The target is the ribonuclease P protein component from Bacteroidota.

Target sequence: MRTTFKAYERLKREQHIDTLFRTGKAFSFSPVRFLYIVVPRADAADAPVMAGFSVPKKKFRKSVHRHRITRLLREAWRLHKHRIYTTLPPDKQIHLFIIYNSTEMPDYKTIEDAVVKGIDFLGMRDKE

Starting binder sequence: SSERDARLLERAAELFKAQKRATKRALKEAREEEGEDEDDEDAEEEIREILRDFMRFSRRLMLRDLRRMGIPPRALRAVRRVLRGLIQ

In silico complex, binder last:
């Protein structure tokens, strides 16, 4: 690259911003759907995965039910997230959104099985 | 400077819009793979709800990364305002 020092620094910073974007990808292990992007991990102290949770209001209109399902998702994530922490490259971070995709009230075992499958799928994704 | 901030806003908005479009497509494709009704009005509203929640999540994390890159608070506030408009 044949640029001045100031132009080189501007180009480097702009390219870093571009790495914040990745095409969102989705997959499912019923009754849970996962949506994720892969981004650079800027700080080694950051968690390898930043997780969020969603229970669509169209499937569960009562907030008490949505909060209960969210707690089940969060607990399953908390207990099993370590499984991907050892396989993700240290310079990568995943932004993960965990979505409950059913109208049936789940038990914890159903949620846990789906979340573990999703974690293992993410850990085995090739070349990402 | 003001020129640098303007380029940042434009680029962040471009990336955020592209991410929103790609994510919406991914959500629709996942529904099709599971054999769900793709033309249902309730399904479309659900996709919009999930997309809105995801883009709020994504915005929070993008702003965190920009702050760590040394972007000053005034510019971060401008980016946040622009991105908030794109979520709706």

All structures and effects described here come from computational prediction, and none has been measured.

The starting binder is the first reference, the design a variant must beat to take its place. Its R60, in helix 2, has no steady contact with the target. Does the mutation R60G leave binding intact?

Result: Yes, predicted binding is essentially untouched, and the reference stays. G60 makes no steady contact either, although binder F57 stops packing against target M50. The arginine probably contributes little to the interface.

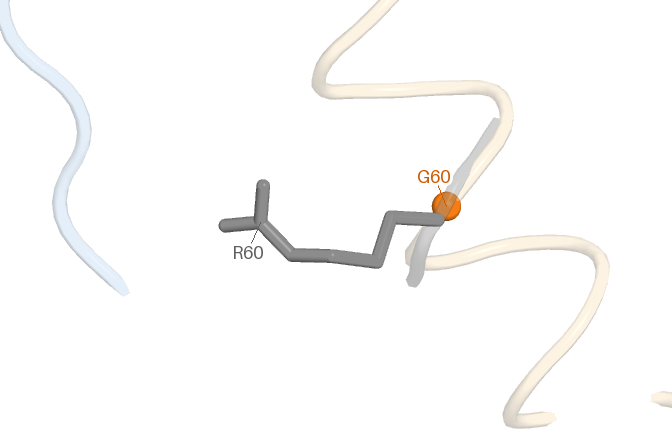
Close-up of R60G, with the old side chain gray and the new one orange; target residues, blue in these views, are too distant to appear here. These views use one predicted model apiece and draw its polar contacts as dashes; only those that persist from model to model count as bonds in the text.

Binder I50, in helix 2, packs against target P56 and I99. Is I50Y worth making?

Result: Probably not; binding is predicted to fall sharply, and the mutation is dropped. The variant cannot be placed on the target with confidence. A bulky ring with a hydroxyl may not fit where the compact, nonpolar isoleucine sits.

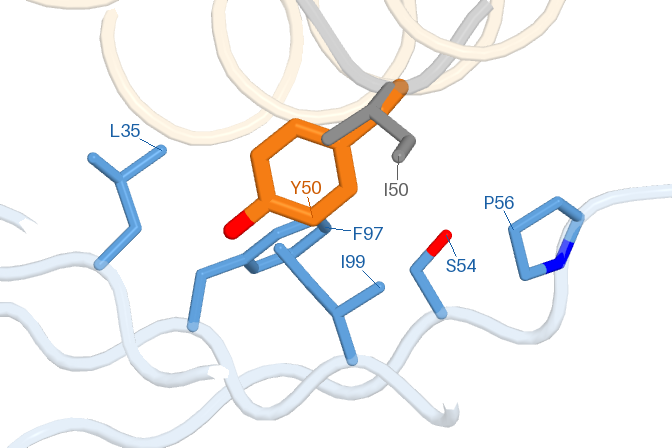
I50Y with target L35, S54, P56, F97 and I99.

Binder L27, in helix 1, grazes target R33, L35 and I99, while I50 rests on target P56 and I99. What verdict describes the binding consequence of L27E with I50N?

Result: Decline. The predicted loss is large, no reliable pose emerges, and the pair is discarded. Both mutations put polar groups beside nonpolar target side chains, which is likely costly, but their effects cannot be separated.

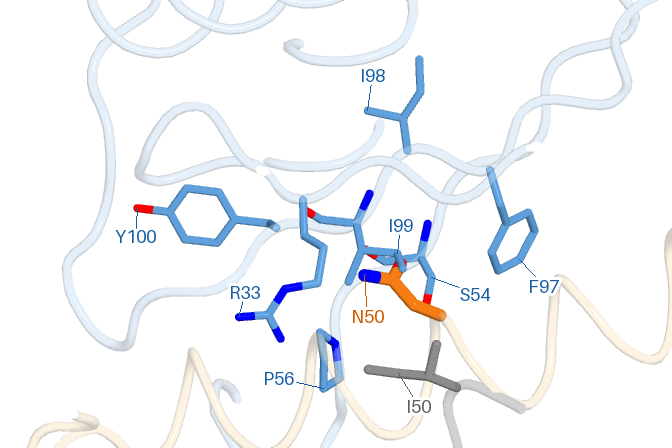
I50N with nearby target residues, including S54, P56, F97 and I99.

Binder R68, late in helix 2, forms a salt bridge with D46 in a target loop. A colleague thinks the R68K variant binds more poorly than the reference. Is that true?

Result: No, it is predicted to bind more strongly, and it becomes the reference. K68 pairs with both target D43 and D46. Lysine keeps the positive charge, and its compact, flexible tip may sit better between the two acids. Elsewhere, binder L8 loses target I17, and binder R31 no longer lies near the like charge of target K59.

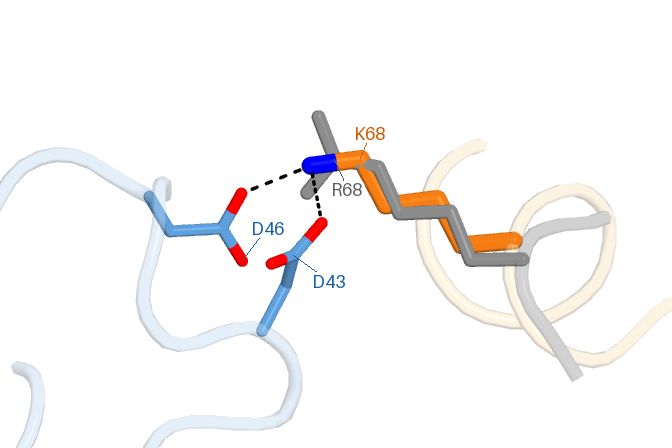
R68K with target D43 and D46.

Binder A26, in helix 1, lightly touches target G24, K25, A26 and L35. Binder F57, in helix 2, lies across the target's strands at M50, A51, G52, H95, L96 and F97. Does A26S with F57Q hurt binding?

Result: Yes, predicted binding is weaker, so the reference stays. S26 packs on target K25 and hydrogen-bonds to the backbone of target G24, but Q57 packs only on target F97. The lost aromatic coverage plausibly outweighs the new polar contacts, though neither mutation is tested alone.

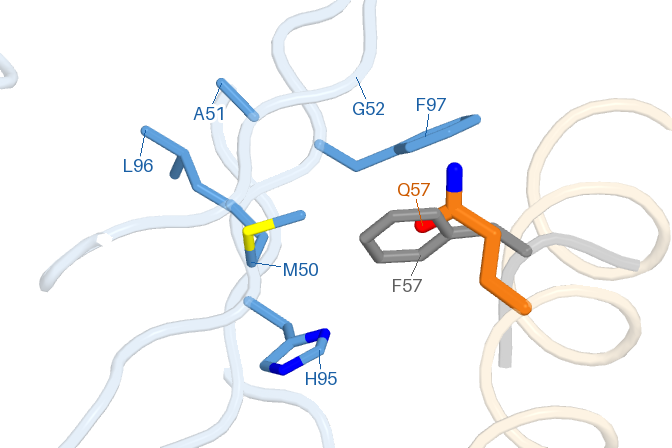
F57Q with target M50, A51, G52, H95, L96 and F97.

In helix 2, binder F54 packs against target L35 and F97, and binder L66 against target I17. Does F54L with L66A leave binding intact?

Result: No, it severely impairs predicted binding and is set aside. The binder's position becomes uncertain. Both replacements are nonpolar but smaller, so either or both may leave a gap in the hydrophobic packing.

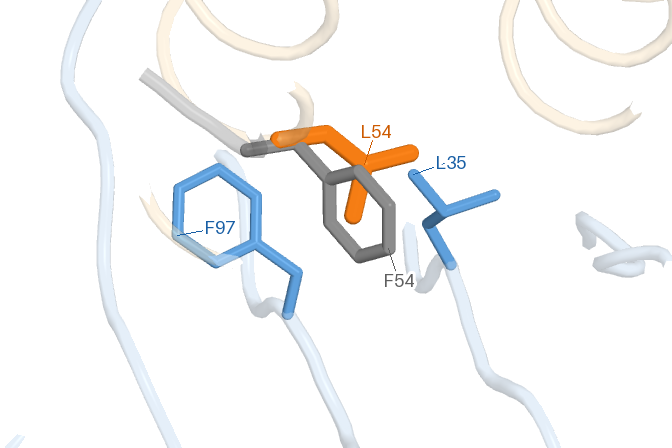
F54L with target L35 and F97.

Binder D42, early in helix 2, packs against target K58 and forms a salt bridge with it. Would D42E be worthwhile?

Result: Not for binding; no change is expected, and the reference stays. E42 has no steady target contact, while binder D65 gains one with target A42 and binder R64 loses target M50. The bridge to the K58 loop appears dispensable, as salt bridges exposed to water often are.

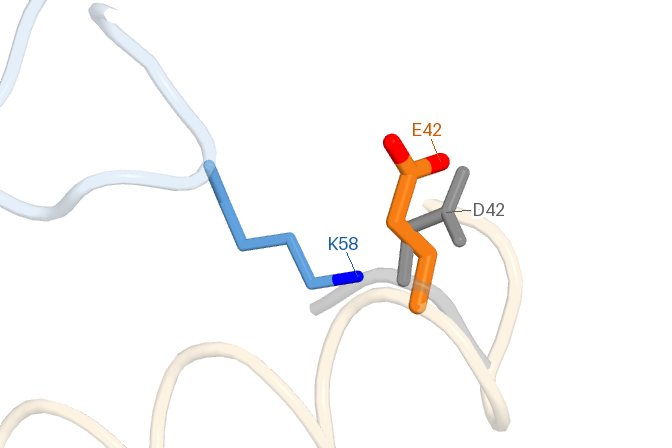
D42E with target K58.

Binder D53, in the middle of helix 2, hydrogen-bonds to target S54 and packs on target F97. What does D53T do to binding?

Result: Decline. The predicted drop is steep, leaving no trustworthy pose, and D53 is kept. Threonine lacks the carboxylate and may be unable to reproduce the bond to target S54. Its branching near the backbone is also less favorable in a helix.

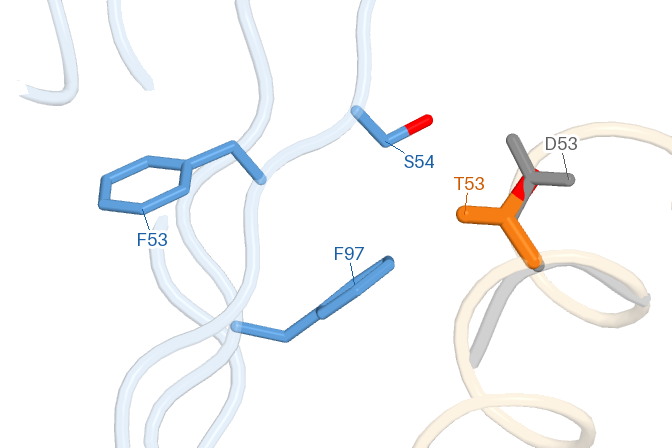
D53T with target F53, S54 and F97.

Binder F54 contacts target L35 and F97, and binder F57 covers the neighboring strand surface, including target G52 and H95. Is a colleague right that F54I with F57N binds more poorly than the reference?

Result: Yes, the prediction is for much poorer binding, and the pair is dropped. No dependable arrangement of the complex is found. Removing two rings that share target F97 probably dismantles the hydrophobic center of the interface, although this variant cannot apportion the loss.

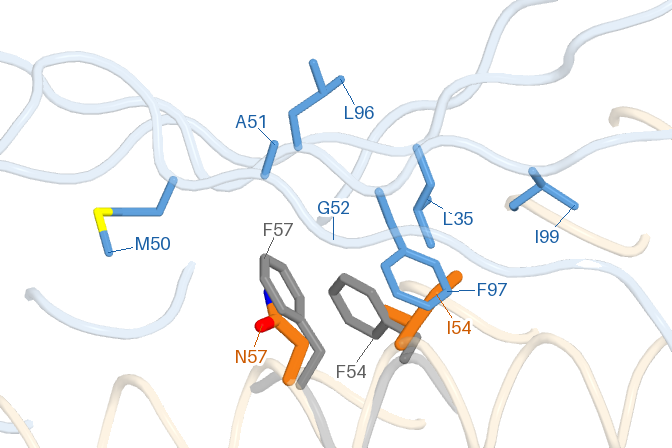
F57N and F54I with target residues including L35, M50, G52, F97 and I99.

Now only binder F54, with its contacts to target L35 and F97, is changed. Does F54I hurt binding?

Result: Yes, the predicted harm is large, and F54 stays. The binder is modelled in a different pose, with I54 against target L72, E75 and Y108. This mutation is therefore enough for a large loss without F57N. Together with the leucine variant, it suggests that the original site needs the size and flat face of a ring.

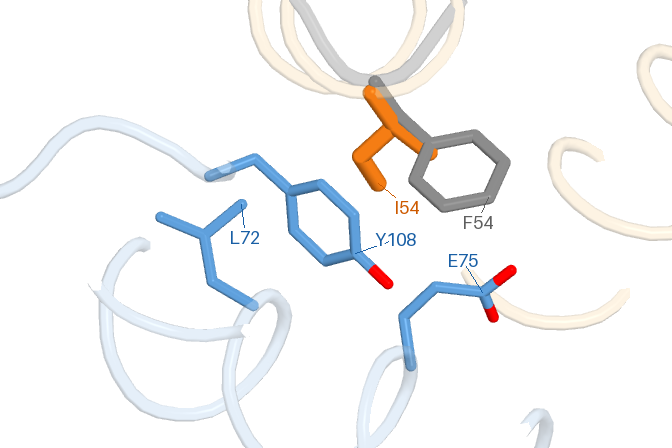
F54I with target L72, E75 and Y108.

Binder L15, in helix 1, packs against target I17 and F21, while binder S58, in helix 2, has no steady target contact. Does binding survive L15R with S58A?

Result: Yes, it is predicted to be about the same, and the reference is unchanged. R15 loses target I17 but still packs on target F21, and A58 has no steady partner. Arginine's long hydrocarbon stem may partly stand in for leucine.

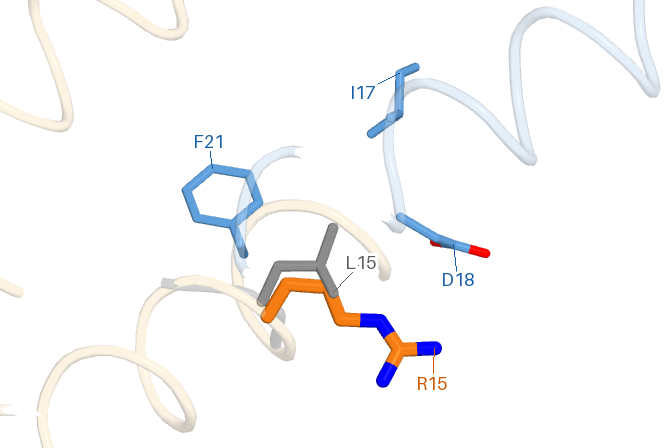
L15R with target I17, D18 and F21.

Binder Q19, in helix 1, only brushes target F21 and I37. Is Q19M worth a try?

Result: Probably not; a large fall in binding is predicted, so Q19 remains. The variant has no convincing pose. Methionine might seem suited to these nonpolar neighbors, and glutamine's slight contacts do not explain the loss.

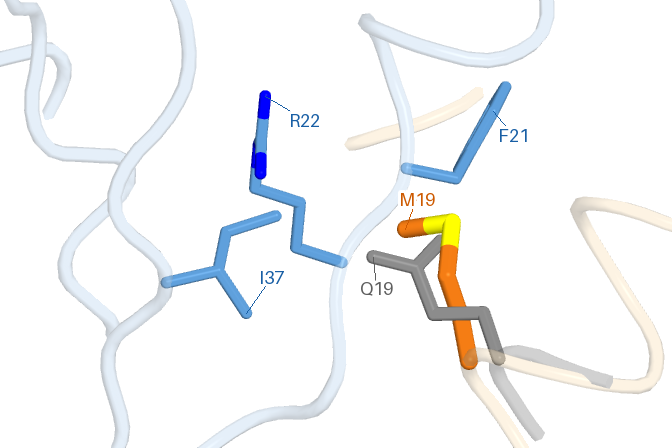
Q19M with target F21, R22 and I37.

Binder F57 spans target M50 to G52 and H95 to F97. Which verdict sums up the effect of F57M on binding?

Result: Decline. Predicted binding weakens, and the reference stands. M57 packs only on target F97, and binder R64 loses target M50. Although methionine is hydrophobic, its slim chain probably cannot cover the shallow surface over target A51 and G52 as a ring does.

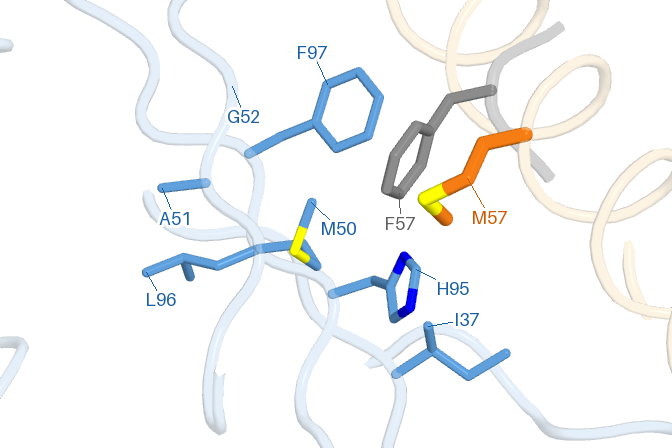
F57M with target I37, M50, A51, G52, H95, L96 and F97.

Binder A26 sits lightly against target G24, K25, A26 and L35, and binder F57 lies on the strand patch around target G52 and F97. A colleague expects A26D with F57Q to bind more poorly than the reference. Does that hold?

Result: Yes, computed binding is far weaker, and the variant is discarded. D26 only skims target G24, K25 and A26. Q57 packs on target F97 and hydrogen-bonds to the backbone of target L96, but gives up the ring's other packing. Since A26S with F57Q loses less, aspartate seems less suitable than serine here, perhaps because it lacks serine's bond to the target backbone and is costlier to shield from water.

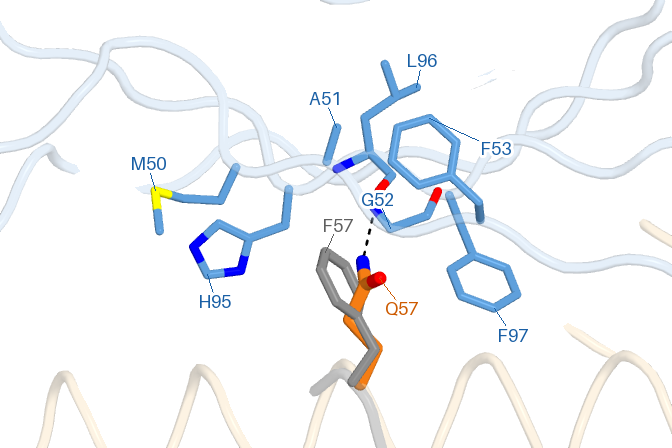
F57Q with target residues including M50, G52, H95, L96 and F97.

Binder R7, early in helix 1, forms a salt bridge with target E14, and binder F57 packs across target M50 to G52 and H95 to F97. Is R7Y with F57L harmful to binding?

Result: Yes, a loss is predicted, and neither mutation is kept. Y7 packs on target E14 without the charge pairing, and L57 makes only faint contact with target F97. Either could contribute, but the result fits the other replacements of F57, none of which reproduces its broad coverage.

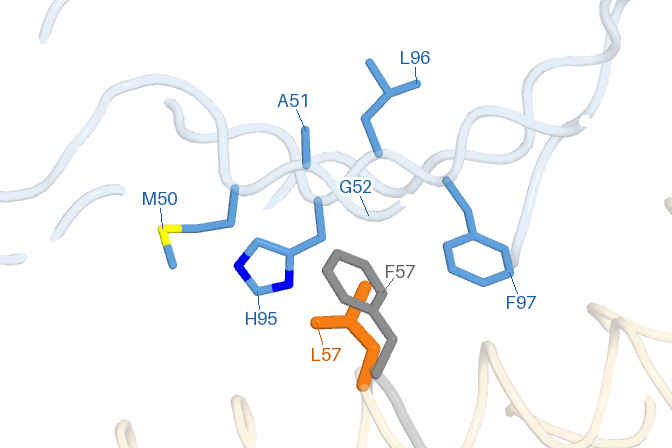
F57L with target M50, A51, G52, H95, L96 and F97.

Toward the end of helix 1, binder A30 packs on target R33, and binder R31 just reaches the same residue. Does A30E with R31M leave binding intact?

Result: Yes, and it improves predicted binding, making this variant the reference. E30 forms a salt bridge with target R33, hydrogen-bonds to target S28, and packs on target A26, F27 and R33. It takes over polar contacts that binder E34 gives up. M31 still makes only slight contact with target R33. A well-placed acid and the removal of a positive charge near that arginine could both help, so the credit belongs to the pair.

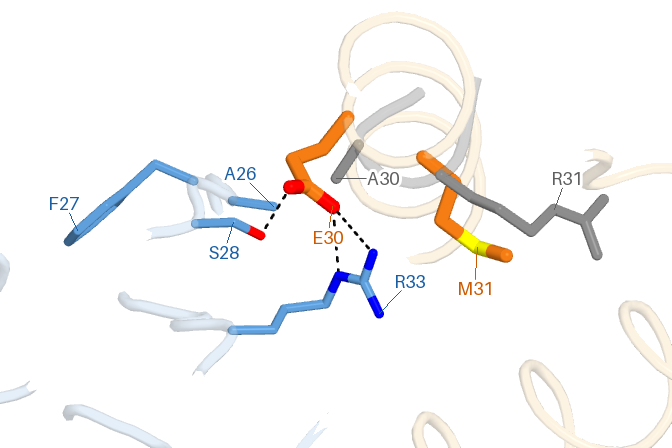
A30E and R31M with target A26, F27, S28 and R33.

Binder E10, in helix 1, has no steady target contact, while binder M62, in helix 2, packs on target F21. Is E10R with M62K worth adopting?

Result: Probably not; binding is predicted to drop heavily, and the reference stays. The complex can no longer be modelled with confidence. Lysine may bury a charge against target F21, and both mutations make the binder more positive toward a target rich in basic residues. Their shares of the loss are unknown.

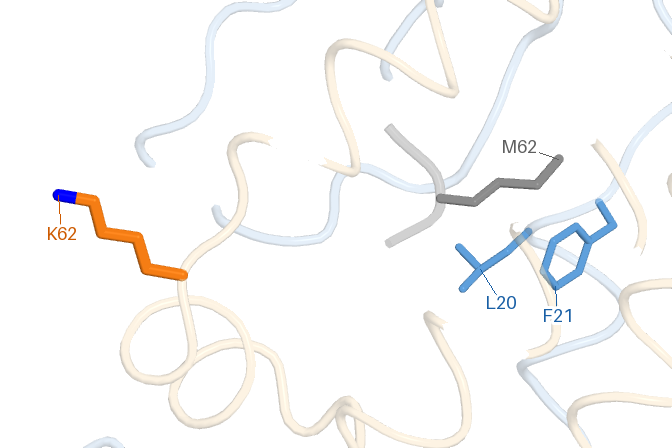
M62K with target L20 and F21.

The best design overall carries R68K, A30E and R31M. Its interface is modelled with confidence, and its predicted binding is far better than that of the starting binder.

Final binder sequence: SSERDARLLERAAELFKAQKRATKRALKEEMEEEGEDEDDEDAEEEIREILRDFMRFSRRLMLRDLRKMGIPPRALRAVRRVLRGLIQ

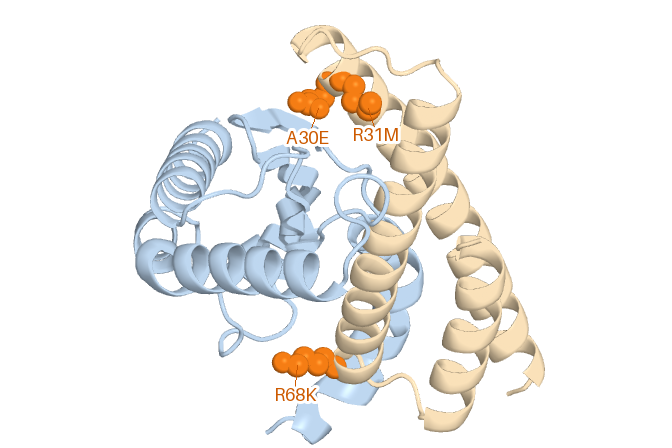
The whole final complex, with the target pale blue, the binder pale orange and the side chains that differ from the start shown as orange spheres.

The predictions favor a binder that lays helix 2 across the target's strands. Phenylalanine is preferred at binder 54, against target L35 and F97, and at binder 57, over target M50 to G52 and H95 to F97. Beside them, the models favor isoleucine at binder 50 for target P56 and I99, and aspartate at binder 53 for target S54. Around this center they favor complementary charges: lysine at binder 68 for target D43 and D46, and glutamate at binder 30, tested together with M31, for target R33 and S28.

Binder 15, 42, 58 and 60 appear tolerant of the changes tried. The predictions argue against replacing either central ring with an aliphatic or polar side chain, putting tyrosine at binder 50 or threonine at 53, and swapping binder Q19 for methionine. With less certainty, because the evidence comes from paired mutations, they also favor keeping binder L27, M62 and L66 as sizable nonpolar residues and avoiding aspartate at binder 26.